# Substitutions in an antibody Fv against a PemK/MazF family toxin

The target was a type II toxin-antitoxin system PemK/MazF family toxin from Pedobacter.

Target sequence: MPAYKRGDVLLVYFPFSDDPNQSKLRPAVLLEDSIDDHIVVKCTKTDVSKYGPCIKVNKGSSEYEDMGLWEPTYISITETAELKKHDIHSYLGECPESLIDKIDELCEKHKKGN

Starting design, an antibody Fv: VH: EVQLVESGGGLIQPGGSLRLSCAASGLIFLKPPMSWVRQAPGKGLEWVSVIDGFDETYYADSVKGRFTISRDNSKNTLYLQMNSLRAEDTAVYYCARQVFPGLSWGQGTLVTVSS VL: DIQMTQSPSSLSASVGDRVTITCQASQDIGDFLNWYQQKPGKAPKLLIYDIDELATGVPSRFSGSGSGTDFTFTISSLQPEDIATYYCQQFKDIRTTFGQGTRLEIK

The predicted pose of the binder on its target:
């Protein structure tokens, strides 16, 4: 089976934080993968900048069209999940390297602020 | 912006064959799931087939064994090979690409199966 | 396959009326339910995703609600440009399926 890679944008059954037995279908950026475990960050339509570090993804630029996102989207750095293969609905696209670098930068900054 | 353009529709007799094409333009790769959805005249939307990012294919029961979905990523083109066509296959055939939050649609191509 | 049963199949209403369309899934589909509008000769257009999220540029008179297997689409005050056929779509997996459609006409 083909493997996913870091920077893939996936449509996933993202678990609710207050009820992990329920999930919502969301885009997510793959940060770490192994054969059975995939660590992702959630993408959401809601401007969550008041609640934690995030990156806004503006639809329509050629850089972001490869991500498969057709609605304005925020990458929420603190909303992560560890997913199994069966939690992945489908492949949407690829995150550009510059955006992966921004995610890494925000993750490092967030850890230091704690 | 990615645009999807279907072609290859036309008039064919029952039992005949057609191959539909869907060309994608813009800066994309045809790796997300790609679908064919059809609509008979005056009727609703009916899912026909999907090919996923790992080239696994799935078909509606009404077309299994007669239709084959495929894609050529070097040409950014999705195909639907339709064999053993029947009158009930008469429809506008839409190509669709998986995006979030739904499907991105082409404008459709008409297939008419009639003697 | 997940079957989607949409009701009514056609509906006639006056400008300003509240319009309600229902959709029932053959099994629990969670939040994975979209609504499309289709005008004659055009491809479907996404109006609502994830049950109740308005797509960008869609007027606020459109709304959705429901959960699990029972879903509702509402136009709060019907406008002439809303003449179309409306479809629900389940999106639980990539083998997506649609309701039969509801043709909406102005009296």

Every structure and ranking below was computed by a structure prediction model, and none has been tested at the bench. Residues are numbered sequentially along each chain.

## The light-chain CDR-L2 contact with E71

The first mutant carried light-chain T56Y. In the starting design, which was the first current lead, T56 in CDR-L2 hydrogen-bonded to the target's loop residue E71 through both its backbone and its side chain. With T56Y, the binder was predicted to rank alongside the current lead, which was kept. Y56 retained the backbone hydrogen bond and lay against target P72, while light-chain Y49 gained a hydrogen bond to E71 and light-chain E53 a salt bridge with K45. The new contacts probably offset the lost side-chain hydrogen bond.

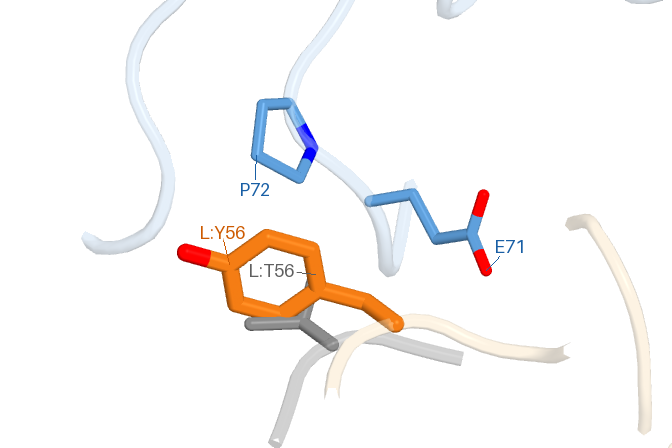
Light-chain T56Y with target residues E71 and P72; the old side chain is gray, the new one orange and the target blue. Only one of the repeated predictions is pictured each time, with dashes for its possible hydrogen bonds; the text goes by what most predictions agree on, which may be fewer bonds.

## Heavy-chain CDR-H1 beside Y91 and L92

The next mutant combined heavy-chain K31M in CDR-H1 with R97T in CDR-H3. K31 rested against Y91, on a target strand, and R97 sat near G68 and L92 with little contact. Against the target, the pair was predicted to make for a much worse binder, and neither substitution was carried forward. The model gave no reliable placement, so there were no new contacts to read. Both substitutions removed a positive charge, which may have contributed, but the two effects cannot be separated.

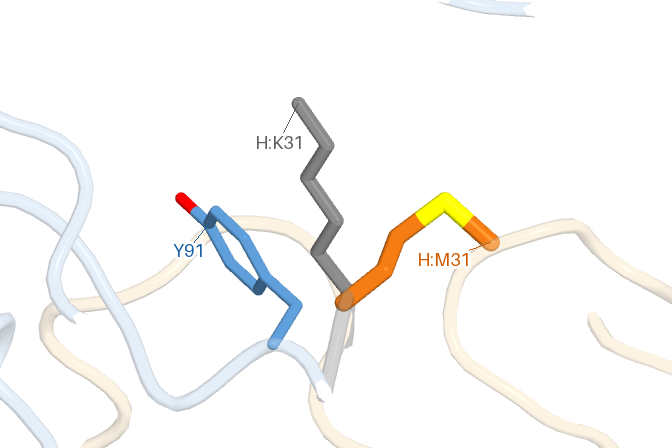
Heavy-chain K31M laid onto the earlier design's pose, with target residue Y91.

Heavy-chain K31W was then tried alone, again replacing the lysine that lay against target Y91. The reading on K31W was a probable loss in predicted affinity, and a large one; the current lead stayed as it was. No dependable arrangement of the complex emerged. Tryptophan could in principle stack with a tyrosine, but it is bulky and uncharged, and the loss of lysine's charge may have mattered more than the added aromatic surface.

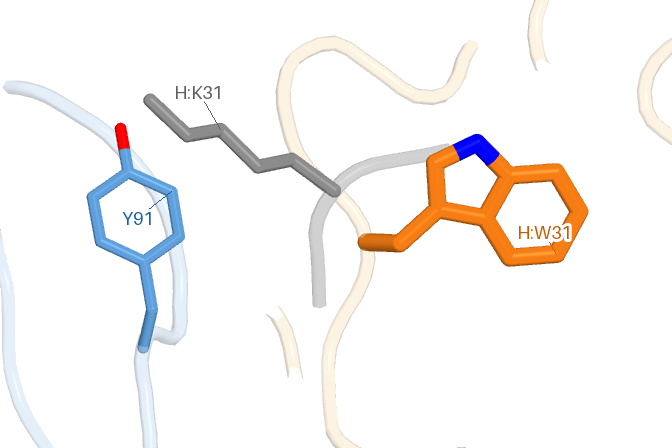
Heavy-chain K31W with target residue Y91.

One position along, the substitution was heavy-chain P32I. P32 touched both Y91 and L92 of the target. With P32I, binding was predicted to come out far weaker than for the current lead, and the proline was retained. The interface could not be placed with confidence. Isoleucine is also hydrophobic, so loss of greasy character is an unlikely cause; the loss of proline's rigidity is a more plausible one.

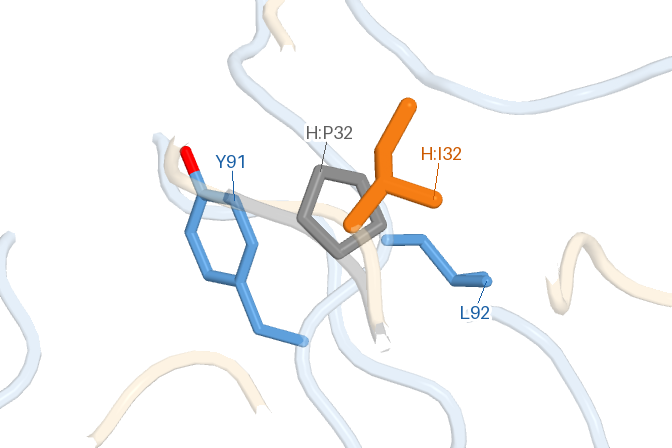
Heavy-chain P32I laid onto the earlier design's pose, with target residues Y91 and L92.

## Light-chain CDR-L1 near L25

Light-chain F32W changed a CDR-L1 residue that contacted Y13, K24 and L25 on the target's strands. With F32W, the binder was predicted to rank below the current lead, which was unchanged. The whole pose shifted. W32 now met L11, L25 and W70, while heavy-chain F100 lost its contact with P27 and its backbone hydrogen bond with G68. Heavy-chain F54 moved off P2 and onto A3, H38 and I88. The larger tryptophan probably did not fit the original arrangement.

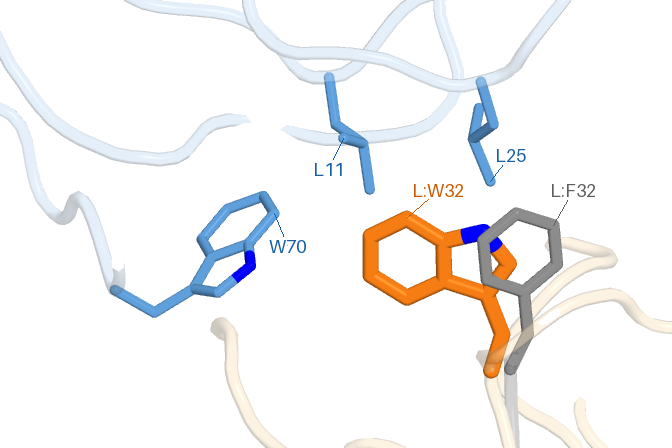
Light-chain F32W, with the old binder laid onto the new pose, and target residues L11, L25 and W70.

## Heavy-chain CDR-H3 and light-chain CDR-L2 together

The following mutant paired heavy-chain F100Y with light-chain A55D. F100, in CDR-H3, lay against target L11 and P27, and its backbone hydrogen-bonded with the backbones of G68 and W70. A55, in CDR-L2, sat close to E71 but made little contact. Against the target, this pair was predicted to make for a much worse binder, and neither change was kept. The model returned no trustworthy interface. A55D placed a negative charge near the negative E71, a likely source of repulsion, but this mutant could not show how much either substitution contributed.

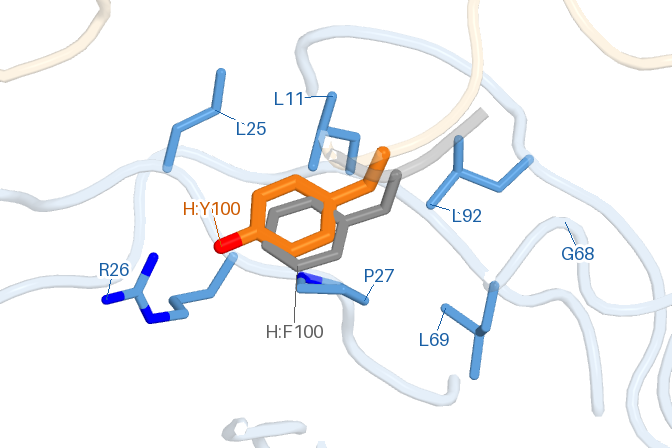
Heavy-chain F100Y laid onto the earlier design's pose, with target residues L11, L25, R26, P27, G68, L69 and L92.

## Heavy-chain CDR-H1 and CDR-H2 near the target's N-terminus

Heavy-chain K31R and F54D were introduced together. K31 touched Y91, while F54 in CDR-H2 lay against P2 and Y4 in the target's N-terminal loop. The reading on this pair was a probable gain in predicted affinity, and the mutant became the current lead. R31 kept its contact with Y91, and its side chain added a hydrogen bond to the backbone of A3 and a salt bridge with D8. D54 made no steady contact. On the light chain, E53 formed a salt bridge with K45, though L54 lost its backbone hydrogen bond to that residue. Arginine's charge suits D8, but the gain belongs to the pair, since neither substitution was tested alone.

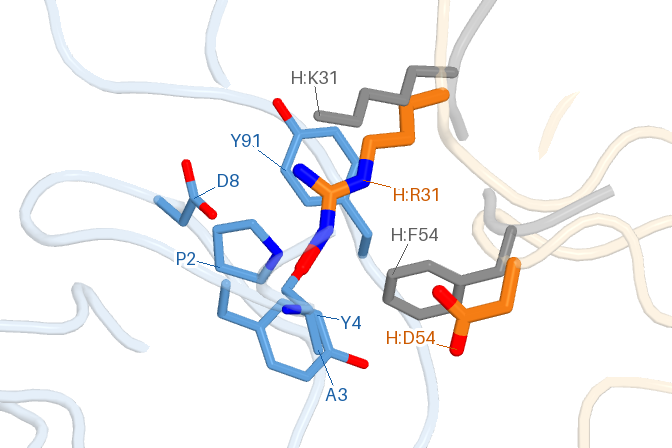
Heavy-chain K31R and F54D with target residues P2, A3, Y4, D8 and Y91.

## Light-chain CDR-L2 beside E71

Light-chain A55D was now tested by itself on the new lead. A55 still had only slight contact with target E71. With A55D, binding was predicted to come out far weaker than for the current lead, and alanine was kept. No reliable pose was obtained. Because the substitution stood alone, the loss could be assigned to it, and repulsion between two negative side chains is the simplest inference.

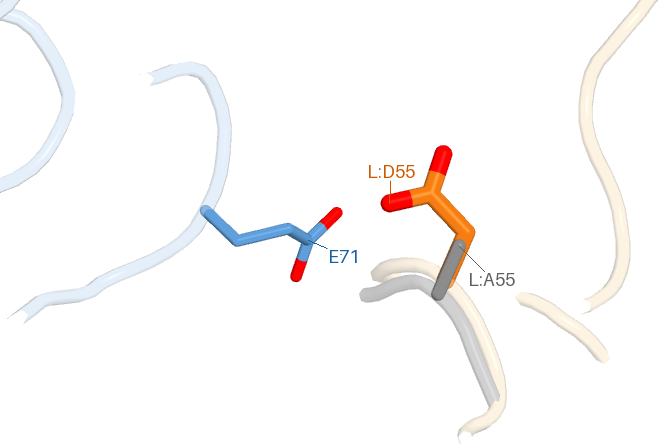
Light-chain A55D laid onto the earlier design's pose, with target residue E71.

## Heavy-chain CDR-H3 around W70

Heavy-chain P101A altered a CDR-H3 residue that contacted W70 and E71 in a target loop. With P101A, the binder was predicted to rank far below the current lead, so P101 remained. A101 still touched W70 but no longer E71. The backbone hydrogen bond between heavy-chain F100 and W70 disappeared, as did the contact of S104 with W70 and the hydrogen bond from R31 to A3; light-chain L46 gained a contact with W70. Alanine is smaller and more flexible than proline, which may have loosened the loop.

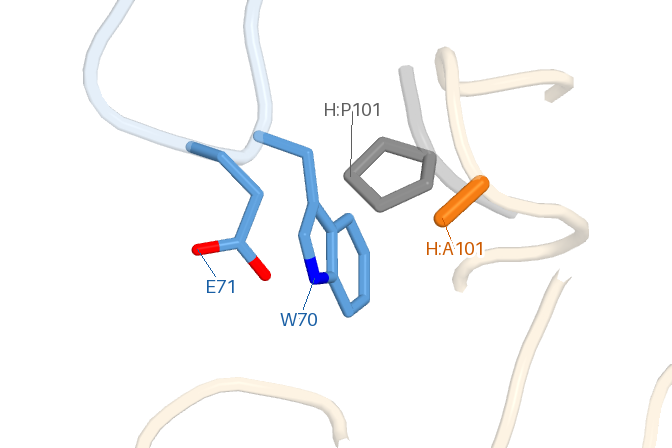
Heavy-chain P101A with target residues W70 and E71.

Heavy-chain V99L followed, two positions earlier in the same loop. V99 lay against target W70. Against the target, V99L was predicted to make for a much worse binder, and valine was retained. The complex could not be placed reliably. Both residues are hydrophobic, so the likelier problem is leucine's extra size, although no contacts were available to confirm it.

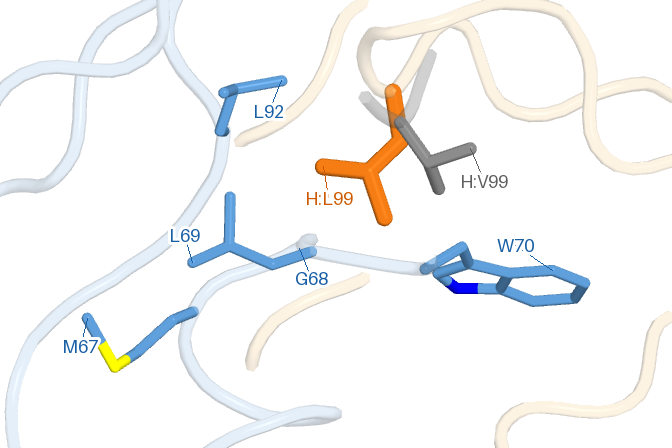
Heavy-chain V99L laid onto the earlier design's pose, with target residues M67, G68, L69, W70 and L92.

## Heavy-chain CDR-H1 between D8 and Y91

Heavy-chain R31G and P32D were made together. R31 held the salt bridge with target D8, the hydrogen bond to the backbone of A3 and a contact with Y91; P32 also touched Y91. The reading on this pair was a probable and large loss in predicted affinity, and the current lead was unchanged. The model found no dependable interface. Glycine removed every side-chain contact of R31, and aspartate replaced a hydrophobic residue with a charged one. Either could have done harm, and the mutant does not separate them.

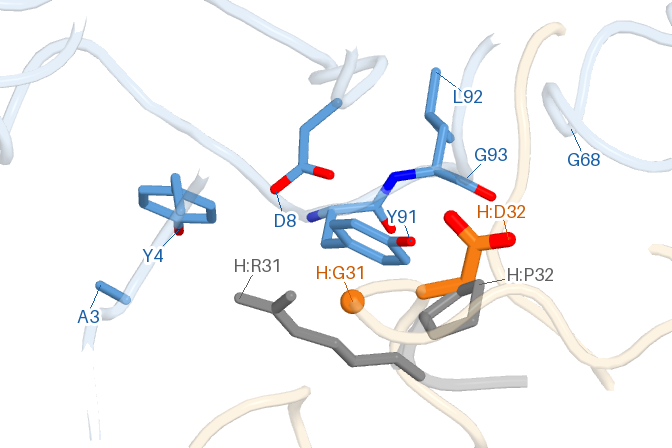
Heavy-chain R31G and P32D laid onto the earlier design's pose, with target residues A3, Y4, D8, G68, Y91, L92 and G93.

## Light-chain CDR-L3 near Y13 and H89

Light-chain D93L replaced a CDR-L3 residue that made only light contact with target residues Y13 and H89. With D93L, binding was predicted to come out far weaker than for the current lead, and D93 was kept. No confident arrangement followed. The substitution exchanged a charged side chain for a hydrophobic one, which may suit this polar edge poorly, but the slight original contacts do not explain so large a loss.

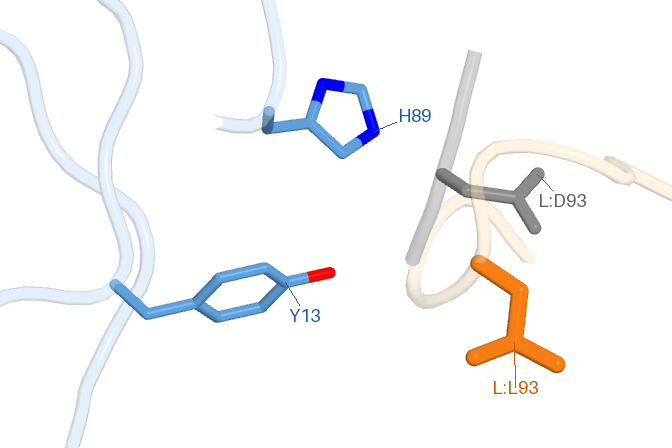
Light-chain D93L with target residues Y13 and H89.

## Heavy-chain F100 in the L11, P27 and L92 pocket

Heavy-chain F100V returned to the centre of CDR-H3. In the current lead, F100 lay against target L11, P27 and L92, with backbone hydrogen bonds to G68 and W70. With F100V, the binder was predicted to rank far below the current lead, and phenylalanine stayed. The interface was not reliably placed. Valine is hydrophobic but much smaller and has no aromatic ring, so it probably filled the pocket poorly.

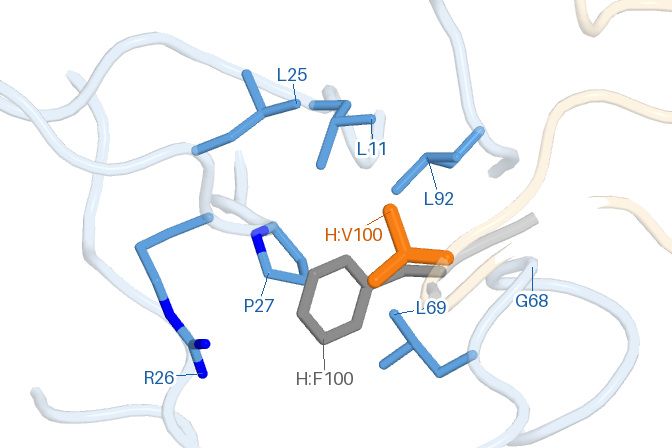
Heavy-chain F100V laid onto the earlier design's pose, with target residues L11, L25, R26, P27, G68, L69 and L92.

Heavy-chain F100I tested a larger aliphatic side chain against the same target residues, L11, P27 and L92. Against the target, F100I was predicted to make for a much worse binder, and the current lead was again retained. The model offered no trustworthy pose. Isoleucine has more bulk than valine but still lacks a ring, which suggests that hydrophobicity alone was not enough here.

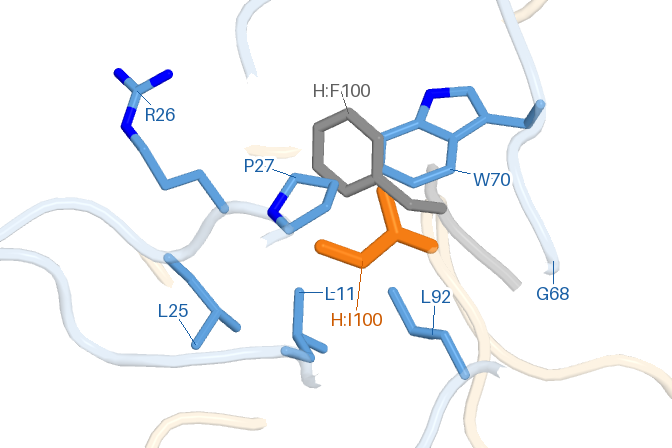
Heavy-chain F100I with target residues L11, L25, R26, P27, G68, W70 and L92.

## Heavy-chain CDR-H1 on the S90 and Y91 strand

Heavy-chain P33T changed the CDR-H1 residue that lay against S90 on the target's strand. The reading on P33T was a probable gain in predicted affinity, and the mutant became the current lead. T33 kept its contact with S90 and added two links to the backbone of Y91, one from its own backbone and one from its side chain. Heavy-chain D54 gained a contact with A3 and a salt bridge with K85, and the R97 side chain hydrogen-bonded to the backbone of L92. Threonine's hydroxyl, which proline lacks, probably suits this exposed strand backbone.

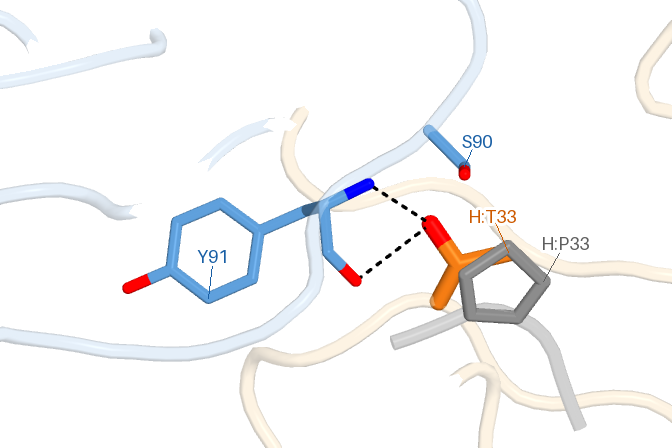
Heavy-chain P33T with target residues S90 and Y91.

## Heavy-chain F100 and its neighbours

Heavy-chain F100Y was then tested alone on this lead. F100 contacted target L11 and P27 and kept its backbone hydrogen bonds with G68 and W70. With F100Y, binding was predicted to come out about equal to the current lead, which was left unchanged. Y100 reproduced all of those contacts. Elsewhere, heavy-chain R31 lost its hydrogen bond to A3, D54 its contact with A3, and light-chain D50 its salt bridge with R26. Tyrosine's preserved ring probably accounts for the tolerance.

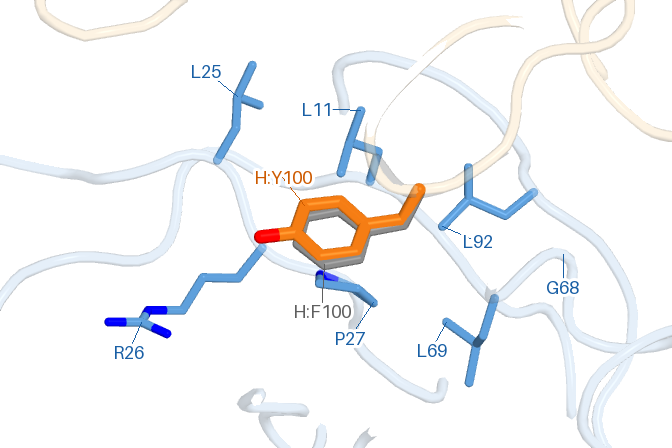
Heavy-chain F100Y with target residues L11, L25, R26, P27, G68, L69 and L92.

## Heavy-chain CDR-H2 near Y91

Heavy-chain G53S modified a CDR-H2 residue lying near target A3 and Y91 with little contact to either. With G53S, the binder was predicted to rank alongside the current lead, and glycine was kept. S53 made a closer contact with Y91. The added side chain is small, so its contribution was probably small too.

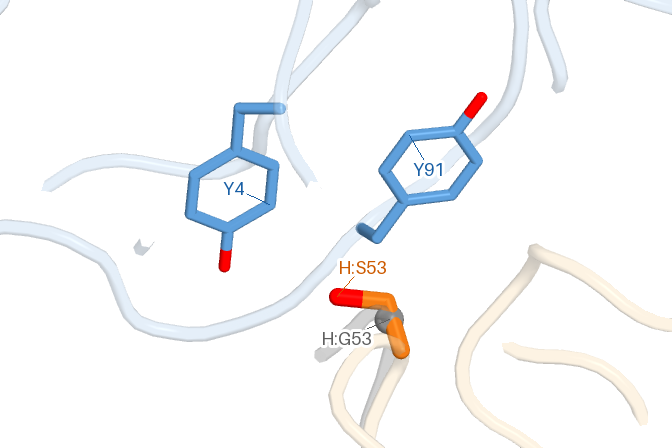
Heavy-chain G53S with target residues Y4 and Y91.

## Light-chain position 32 near K24 and L25

Light-chain F32N returned to CDR-L1, where F32 contacted target Y13, K24 and L25. Against the target, F32N was predicted to make for a better binder, and it was carried forward as the current lead. N32 touched only L25, while heavy-chain P101 gained a contact with W70. A smaller, polar residue may sit more easily beside charged K24, but the contacts listed do not fully explain a gain that came with less direct packing.

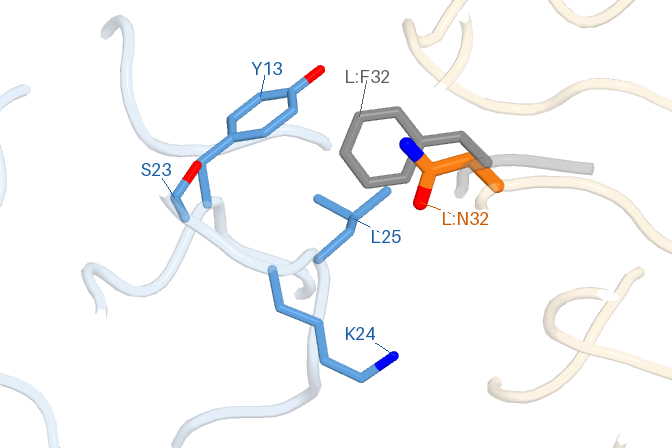
Light-chain F32N with target residues Y13, S23, K24 and L25.

## The final design

The last lead was the best design overall, with a large predicted improvement over the starting design. It carried heavy-chain K31R, P33T and F54D and light-chain F32N.

Final design: VH: EVQLVESGGGLIQPGGSLRLSCAASGLIFLRPTMSWVRQAPGKGLEWVSVIDGDDETYYADSVKGRFTISRDNSKNTLYLQMNSLRAEDTAVYYCARQVFPGLSWGQGTLVTVSS VL: DIQMTQSPSSLSASVGDRVTITCQASQDIGDNLNWYQQKPGKAPKLLIYDIDELATGVPSRFSGSGSGTDFTFTISSLQPEDIATYYCQQFKDIRTTFGQGTRLEIK

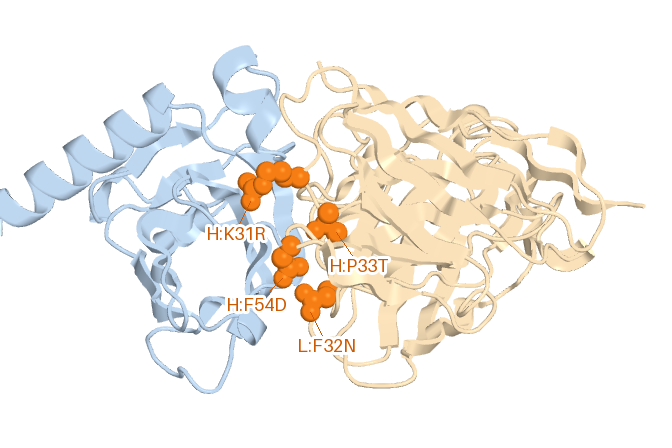
The whole final complex, with the target pale blue, the binder pale orange and the side chains that differ from the start shown as orange spheres.

## What this target wants from a binder

The predictions favor a heavy-chain CDR-H3 built around an aromatic residue at position 100, set against target L11, P27 and L92. Phenylalanine served well and tyrosine alone matched it, whereas valine and isoleucine were both predicted to cost a great deal. On either side, V99 and P101 meet W70, and even the modest changes to leucine and alanine were predicted to be costly. This loop is best left close to its present form.

In heavy-chain CDR-H1, the predictions favor arginine at position 31, where it can reach D8, A3 and Y91, although its gain arrived together with F54D and it also lies near the like-charged K5. Uncharged replacements at 31 fared badly, with tryptophan the only one tested alone. Proline is favored at 32, and threonine at 33, where it can hydrogen-bond to the backbone of Y91. In CDR-H2, aspartate at 54 can pair with K85, though its separate value remains unknown.

On the light chain, a small polar residue at position 32 was favored over phenylalanine, and the larger tryptophan was disfavored. The final model also places acidic D31 and D50 near K24, and E53 near K45, which is sensible charge pairing that was not tested by substitution. A negative charge at position 55, beside E71, should be avoided, and D93 should not be exchanged for leucine. T56 tolerated tyrosine, probably because its backbone bond to E71 survived.

Overall, the predictions favor an aromatic anchor in the hydrophobic pocket, charges matched to their opposites around it, and hydrogen bonds along the Y91 strand.